The target was a lipocalin-like domain-containing protein from Mucilaginibacter.

Target sequence: MKNPLVYFLLFLLLLVYGCSGNKSNNPNPTALAPVGTFNGHFEVIHHRSVSIDSASANITLEMQAATGYKITGDTATVHEGSYGGFIVYQANNTIYFQDHDTYLAAGAAAKVHLNGLYSYSYDGTTLQIGYHSYLDTLVLKYNLKKVN

Starting minibinder sequence: LLEELEEFAEAFVEEVKKELAKDVAEATDEEEKEERRERNEELLKEADNLENLIKVPEKNADDNDDQQEEQVIQIIIALVRVMKRFIEYKAENQ

Predicted structure:
């Protein structure tokens, strides 16, 4: 595209719609970095064309700055026992999880893996982690409490 | 280098999203469309994660070259995961 004026206007429109209004004005930009062991409820929600399907499991999320994260608890059917590294972006209230052993399984039977970029909130006791897919057809929610 | 990597990754994510949207659109009824959405879910999530990862460093971009180098490595790893999965998708759905 060699028309710089049109490209510049499109870029400005993207800045107005995508950049400045939604995420950077978190009234609590000092959300704590979560470290410790957290236990609670995980839910996966599929917004399908004719239904809303959900499944849940109670899981434990262990997070240590030096060794990474690990999911345990009820990992039989809904959530995989994921583990790996993580990076907390406190200014954005997001956590990036890098699942060390995940190989993406084809098909509908695959368990959820904790991998990728999630929003979070954490006040020292309650840790909430969330993900909404591009088309909002997949929603992942973790509602956890610090154990120790 | 980071700017060029981000531009390539964005273009690739857009191509993946277009291809998956085409796959769903080619289905003849709504039940088949939903089956295609479900089978494509993991690839779409991987593409979405890559796109989101590109956007995060803009707020956390410090003057530290080590942090920027780490971010480049993470983007490359994520990009390779999406590319590998997209190739597998193409082989399965030719």
């Amino acid at each position: 595209m060699k028309n710089p004026l049109v490209y510049f206007l499109l870029f400005l429109l993207l800045l107005v719609y995508g950049c400045s209004g939604n995420k950077s004005n978190n009234p609590n930009p000092t959300a704590l970095a979560p470290v410790g062991t957290f236990n609670g409820h995980f839910e996966v929600i599929h917004h399908r064309s004719v239904s809303i399907d959900s499944a849940s499991a109670n899981i434990t999320l262990e997070m240590q700055a030096a060794t990474g994260y690990k999911i345990t608890g009820d990992t039989a059917t809904v959530h995989e026992g994921s583990y790996g590294g993580f990076i907390v972006y406190q200014a954005n209230n997001t956590i990036y999880f890098q699942d060390h052993d995940t190989y993406l399984a084809a098909g509908a039977a695959a368990k959820v893996h904790l991998n990728g970029l999630y929003s979070y909130s954490y006040d020292g006791t309650t840790l909430q982690i969330g993900y909404h897919s591009y088309l909002d057809t997949l929603v992942l929610k973790y509602n956890l409490k610090k154990v120790n | 280098l980071l700017e060029e990597l981000e531009e390539f990754a964005e273009a690739f994510v857009e191509e993946v999203k277009k291809e998956l949207a085409k796959d769903v659109a080619e289905a003849t009824d709504e039940e088949e469309k939903e089956e295609r959405r479900e089978r494509n879910e993991e690839l779409l999530k991987e593409a979405d994660n890559l796109e989101n990862l590109i956007k995060v460093p803009e707020k956390n971009a410090d003057d530290n070259d080590d942090q920027q180098e780490e971010q480049v490595i993470q983007i490359i790893i994520a990009l390779v995961r999406v590319m590998k999965r997209f190739i597998e998708y193409k082989a399965e759905n030719q």

All structures and binding outcomes were computed, and none came from experiment.

The first mutant, Glu41→Ala with Val56→Tyr, was predicted to bind worse than the starting design, which remained the reference. Binder Glu41 had hydrogen-bonded to target His46 and rested against Leu138, whereas Val56 only grazed target Asn92 and Leu117. The mutant could not be placed reliably, so losing the glutamate's hydrogen bond was only a possible cause.

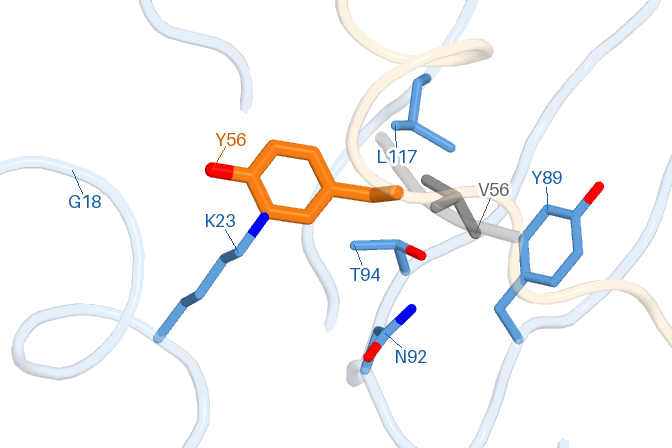
Val56→Tyr laid onto the reference pose near target Tyr89, Asn92 and Leu117, with the old side chain gray, the new one orange and target residues blue. In every panel, a dashed line is a polar contact in that particular model; the description keeps to bonds found in a majority of the models.

Glu46→Pro, Lys59→Gly and Arg85→Trp together underperformed in silico. Binder Arg85 had lain against target Leu104, while the other two contributed little contact. No dependable pose emerged, although a proline within helix 2 may have disrupted its backbone hydrogen bonding.

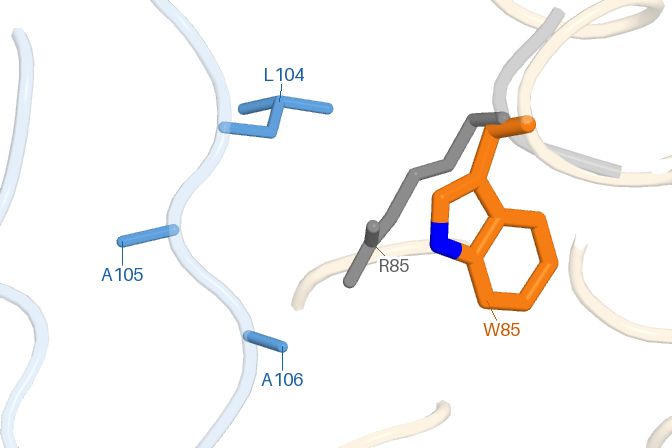
Arg85→Trp laid onto the reference pose beside target Leu104, Ala105 and Ala106.

A mutant carrying Leu53→Ile, Lys55→Tyr and Glu92→Pro was expected to be a weaker binder. Of the original residues, only Leu53 had steadily touched the target, at Tyr96. With the new pose uncertain, altered packing could not be distinguished from helix strain caused by proline.

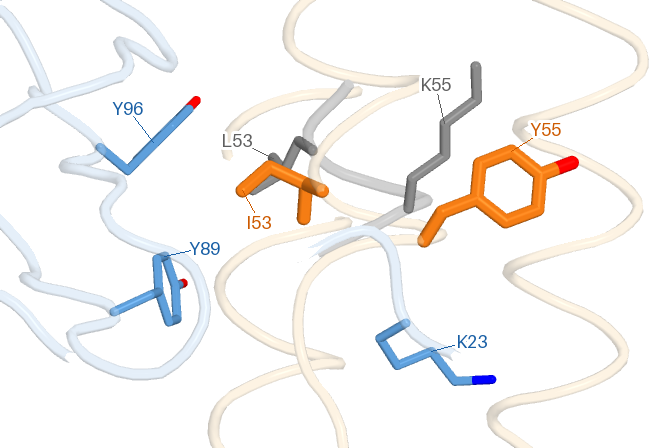
Leu53→Ile and Lys55→Tyr with target Lys23, Tyr89 and Tyr96.

Glu34→Asp, Glu70→Gln and Gln74→His were jointly predicted to be beneficial, and this mutant became the reference. In a shifted pose, binder Asp34 gave up the salt bridge to target Arg48 but hydrogen-bonded to both the backbone and side chain of Ser49, which binder Arg37 also reached. His74 stayed against target Ile87 and Tyr96 without the bond to Gln98, and Gln70 remained peripheral. Closer engagement of Ser49 may have outweighed the losses.

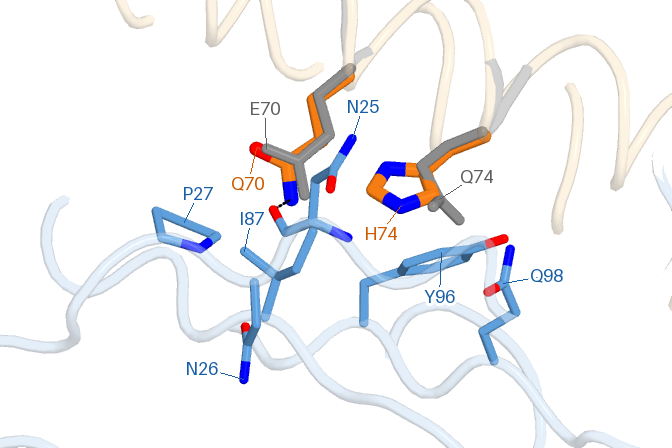
Gln74→His and Glu70→Gln near target Ile87, Tyr96 and Gln98, with the old binder laid onto the new pose.

Combining Glu38→Trp, Arg81→Asn, Lys84→Val and Glu92→Tyr was predicted to be deleterious. In the reference, binder Glu38 formed a salt bridge with target Arg48, and Arg81 bonded to the backbone of target Asp99. Tryptophan cannot pair charges, but the unresolved pose left the cause open.

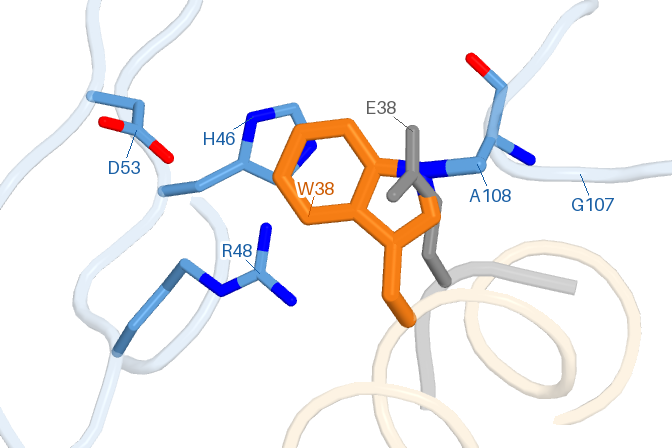
Glu38→Trp among target His46, Arg48 and Ala108.

Lys17→Ile with Asn49→Tyr was predicted to be neutral and was not retained. Binder Tyr49 traded contact with target Gly116 and a bond to the Leu117 backbone for packing against Tyr89, Tyr96 and Leu117 and a bond to Tyr89. Meanwhile, Ile17 lost touch with target Tyr134, and hydrogen bonds along helix 2 rearranged. Gains and losses apparently cancelled.

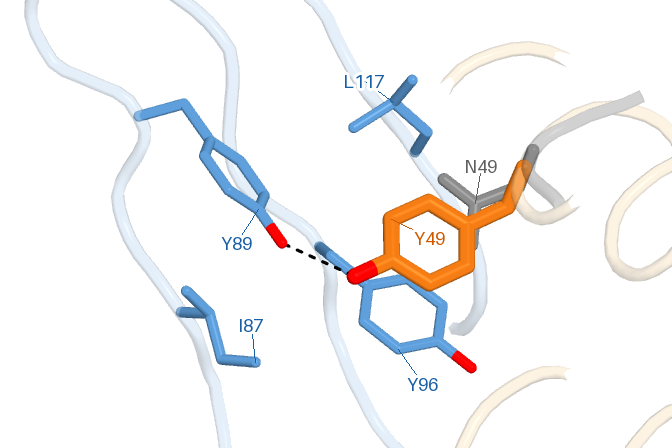
Asn49→Tyr near target Tyr89, Tyr96 and Leu117, with the old binder laid onto the new pose.

Worse binding was predicted for Glu30→Ser, Asp34→Glu and Arg85→Tyr. Binder Glu34 kept its bonds to target Ser49, and Tyr85 settled against target Leu104. However, binder residues 30 and 37 no longer bonded to Ser49, and Asp48 released the backbone of target Tyr134, suggesting that the added packing did not repay these polar losses.

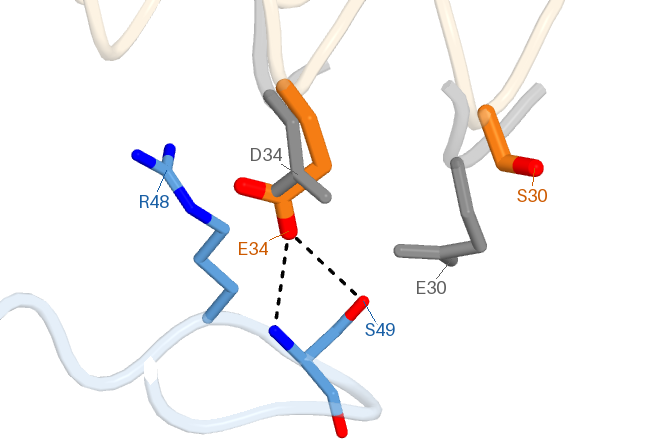
Asp34→Glu and Glu30→Ser beside target Arg48 and Ser49.

The mutant with Glu38→Tyr, Glu41→Asp, Gln70→Gly and Ile77→Leu underperformed the reference in silico. Binder Tyr38 lay against target His46, Gly107 and Ala108 but forfeited the salt bridge to Arg48, a plausible cost. Asp41 preserved the glutamate's contacts, while Gly70 had no steady partner and Leu77 only brushed target Gln98.

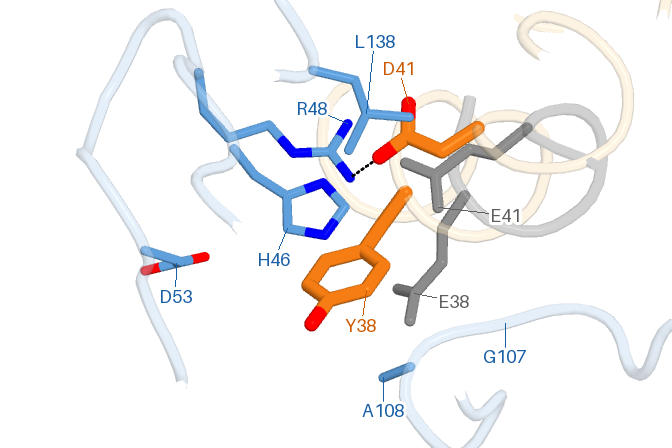
Glu41→Asp and Glu38→Tyr with target His46, Arg48, Ala108 and Leu138.

Glu30→Asp with Ile76→Arg was predicted to bind better, and both replacements were carried forward. Binder Asp30 nestled against target Ser49 instead of hydrogen-bonding to it, and Asp34 gained packing with target Arg48 and Ser49. Position 76 made no steady contact before or after. The shorter acid may have let helix 2 fit this loop more closely, though its effect was not isolated.

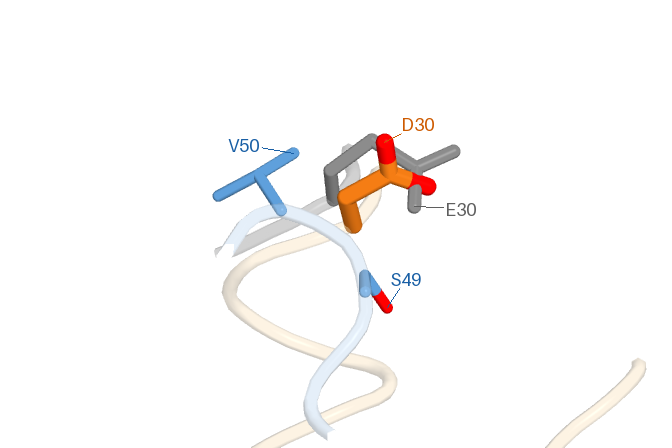
Glu30→Asp beside target Ser49 and Val50.

Leu1→Ser and Glu38→Asp gave a mutant expected to be a stronger binder, which became the reference. Binder Glu38 had by then drifted to marginal contact with target Arg48, and Asp38 restored the salt bridge, although Glu42 lost target His113. Since position 1 had no steady partner, the recovered charge pair was the likelier explanation.

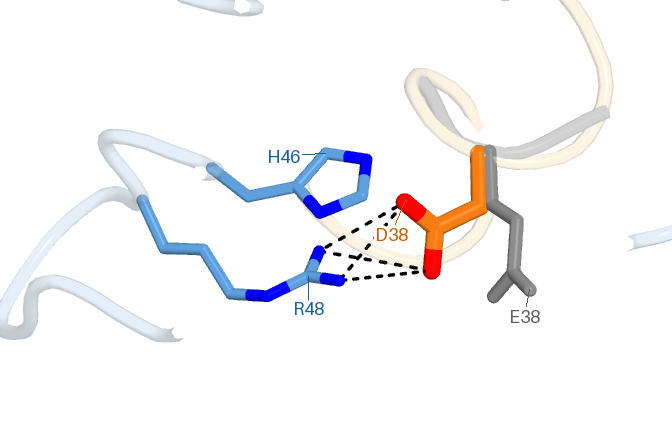
Glu38→Asp near target His46 and Arg48, with the old binder laid onto the new pose.

Together, Glu41→Gln, Pro57→Arg and Met83→Phe were predicted to be deleterious. Binder Gln41 retained its partners, but Arg57 lost the proline's contact with target Asn92. Phe83 met target Phe8 and Leu12, where the flexible methionine had fitted against Tyr7, Phe8 and Phe11. New contacts elsewhere apparently did not offset these changes and the broken salt bridge between binder Arg81 and target Asp99.

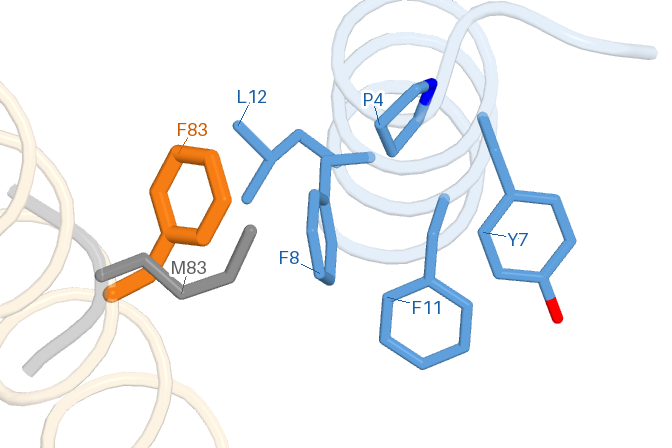
Met83→Phe with target Tyr7, Phe8, Phe11 and Leu12.

The Asp30→Leu, Arg37→Lys mutant was predicted to bind worse. Binder Leu30 still touched target Ser49, but Lys37 lost the arginine's hydrogen bond to it, perhaps through shorter reach. The shifted pose also broke links from binder Asp48 and Arg81 to target Tyr134 and Asp99, respectively.

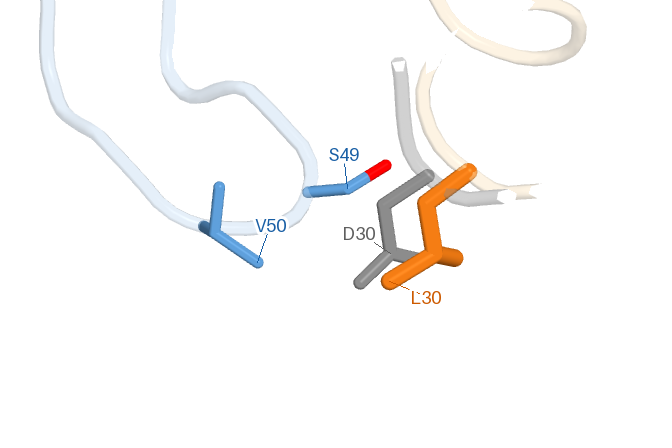
Asp30→Leu beside target Ser49 and Val50.

Lys17→Tyr, Glu46→Tyr, Ala78→Glu and Arg81→Asn collectively outperformed the reference in silico and were kept. Binder Glu78 packed against and hydrogen-bonded to target Tyr96, which alanine had scarcely reached. Tyr46 and Asn81 both met target Tyr103 and bonded to the backbones of Leu104 and Thr102, respectively, while binder Tyr17 maintained contact with target Tyr134. This broader engagement probably compensated for losing the salt bridge to target Asp99.

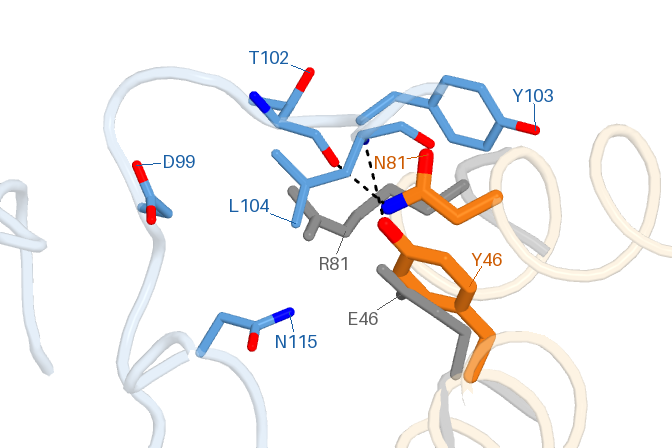
Arg81→Asn and Glu46→Tyr with target Asp99, Thr102, Tyr103 and Leu104.

A weaker binder was expected from Asn52→Arg with Glu78→Ile. Binder Arg52 gained a hydrogen bond to the backbone of target His132. Ile78 still lay against target Tyr96 but could not bond to its hydroxyl, suggesting that this site suited a side chain offering both bulk and a polar tip.

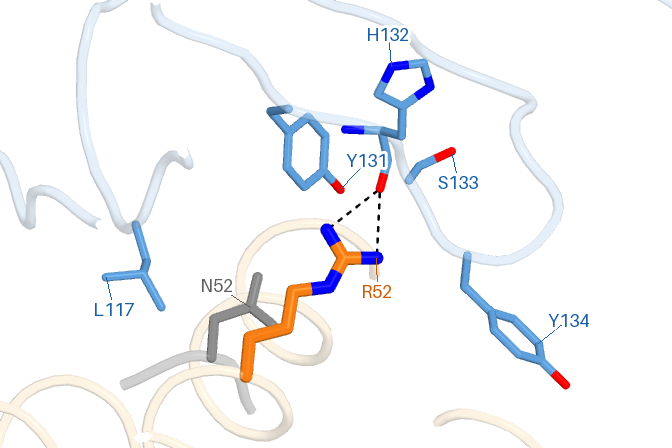
Asn52→Arg near target Leu117, Tyr131 and His132.

Asp48→Glu with His74→Asn underperformed in silico. Binder Glu48 kept the hydrogen bonds to target Tyr131 and the Tyr134 backbone but no longer packed against either tyrosine. Asn74 exchanged contact with target Ile87 for a bond to Gln98, and binder Tyr17, Arg37 and Leu44 also lost contacts. The pattern suggested that snug packing mattered alongside hydrogen bonding.

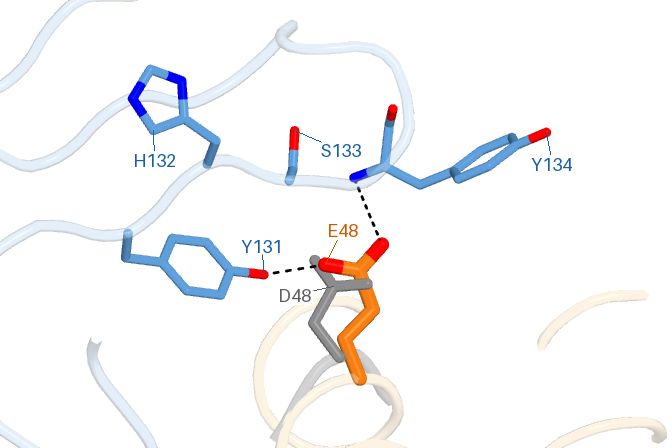
Asp48→Glu with target Tyr131, Ser133 and Tyr134.

The combination of Glu41→Asp, Lys45→Arg and Asp48→Glu was predicted to bind far worse. Their hydrogen bonds survived, and binder Arg45 additionally reached the backbone of target His113. Yet binder positions 41, 45 and 48 lost packing with target Leu138, Leu140 and Tyr131, respectively. As in the previous Glu48 mutant, binder Tyr17 and Leu44 disengaged from target Tyr134 and Ser133. With every charge conserved, side-chain length and shape were the probable cause.

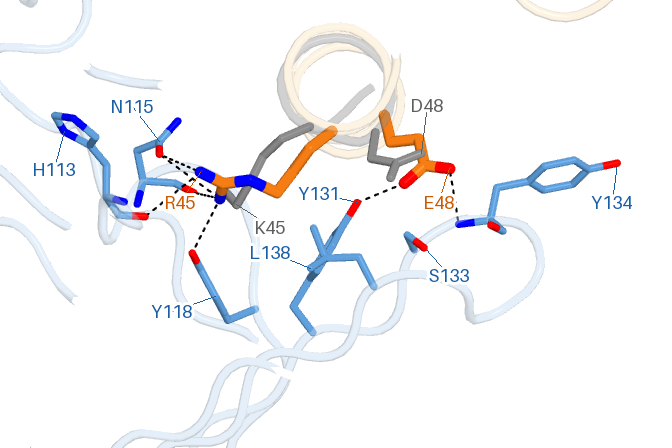
Lys45→Arg and Asp48→Glu among target His113, Asn115, Tyr118, Tyr131 and Tyr134.

Better binding was predicted for Ala21→Lys, His74→Ile and Arg85→Leu, which entered the reference. Binder Lys21 spanned a gap that alanine could not, bonding to target Tyr134 and lying against it and Leu135. Ile74 offered a nonpolar surface to target Ile87 and Tyr96, and Leu85 contacted target Leu104 and Ala105 in place of Ala106. Binder Asp30 and Asp38 also gained hydrogen bonds through their backbones, although Gln67 lost contacts. Any of the replacements could have contributed.

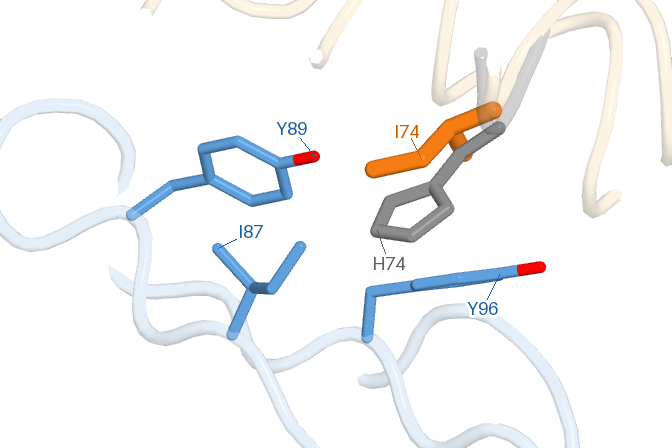
His74→Ile near target Ile87, Tyr89 and Tyr96, with the old binder laid onto the new pose.

Glu42→Gln, Ile77→Leu and Glu88→Gln were predicted to be neutral as a set, leaving the reference unchanged. Binder Gln42 kept target Gly107 but lost Ala108, and Leu77 sat more firmly against target Gln98. Gln88 preserved the bond to the backbone of target Ala106, which apparently needed no charge.

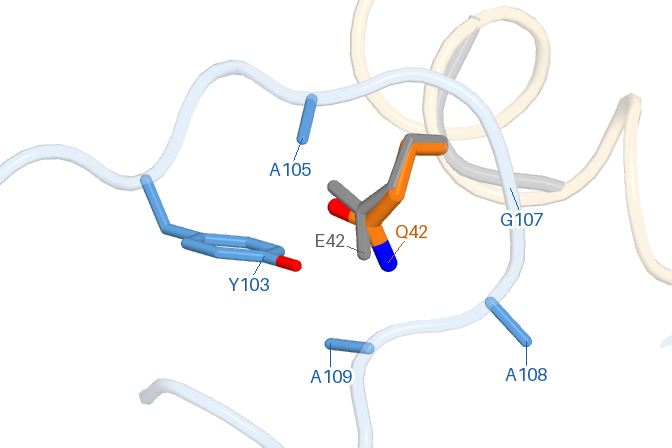
Glu42→Gln near target Gly107, Ala108 and Ala109.

The best design overall was the mutant that added Lys21, Ile74 and Leu85 to the earlier retained replacements, and it was predicted to bind far better than the start, with a confidently modelled interface.

Final sequence: SLEELEEFAEAFVEEVYKELKKDVAEATDDEEKDERRDRNEELLKYADNLENLIKVPEKNADDNDDQQEQQVIIIRIELVNVMKLFIEYKAENQ

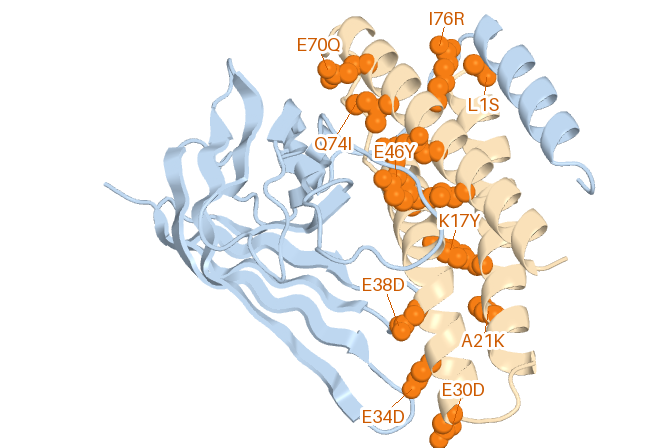
The final complex, with the target pale blue, the binder pale orange and side chains that differ from the start as orange spheres.

Overall, the predictions favored closely fitted polar side chains along binder helix 2: Glu41 at target His46 and Leu138, Lys45 at target Asn115, Tyr118 and Tyr131, and Asp48 at target Tyr131 and Tyr134. Short acids at binder positions 30, 34 and 38, together with Arg37, suited the target's Arg48–Ser49 loop. On helix 1, Tyr17 and a long Lys21 engaged target Tyr134. Nonpolar Leu53 and Ile74 and hydrogen-bonding Glu78 covered the target surface around Tyr96, while binder Tyr46 and Leu85 met target Leu104.

The predictions disfavored mutants that resized binder residues 41, 45 and 48, removed the acid at 38 or the polar tip at 78, or placed proline in a helix. Because replacements always came in groups, each single-position preference remained an inference.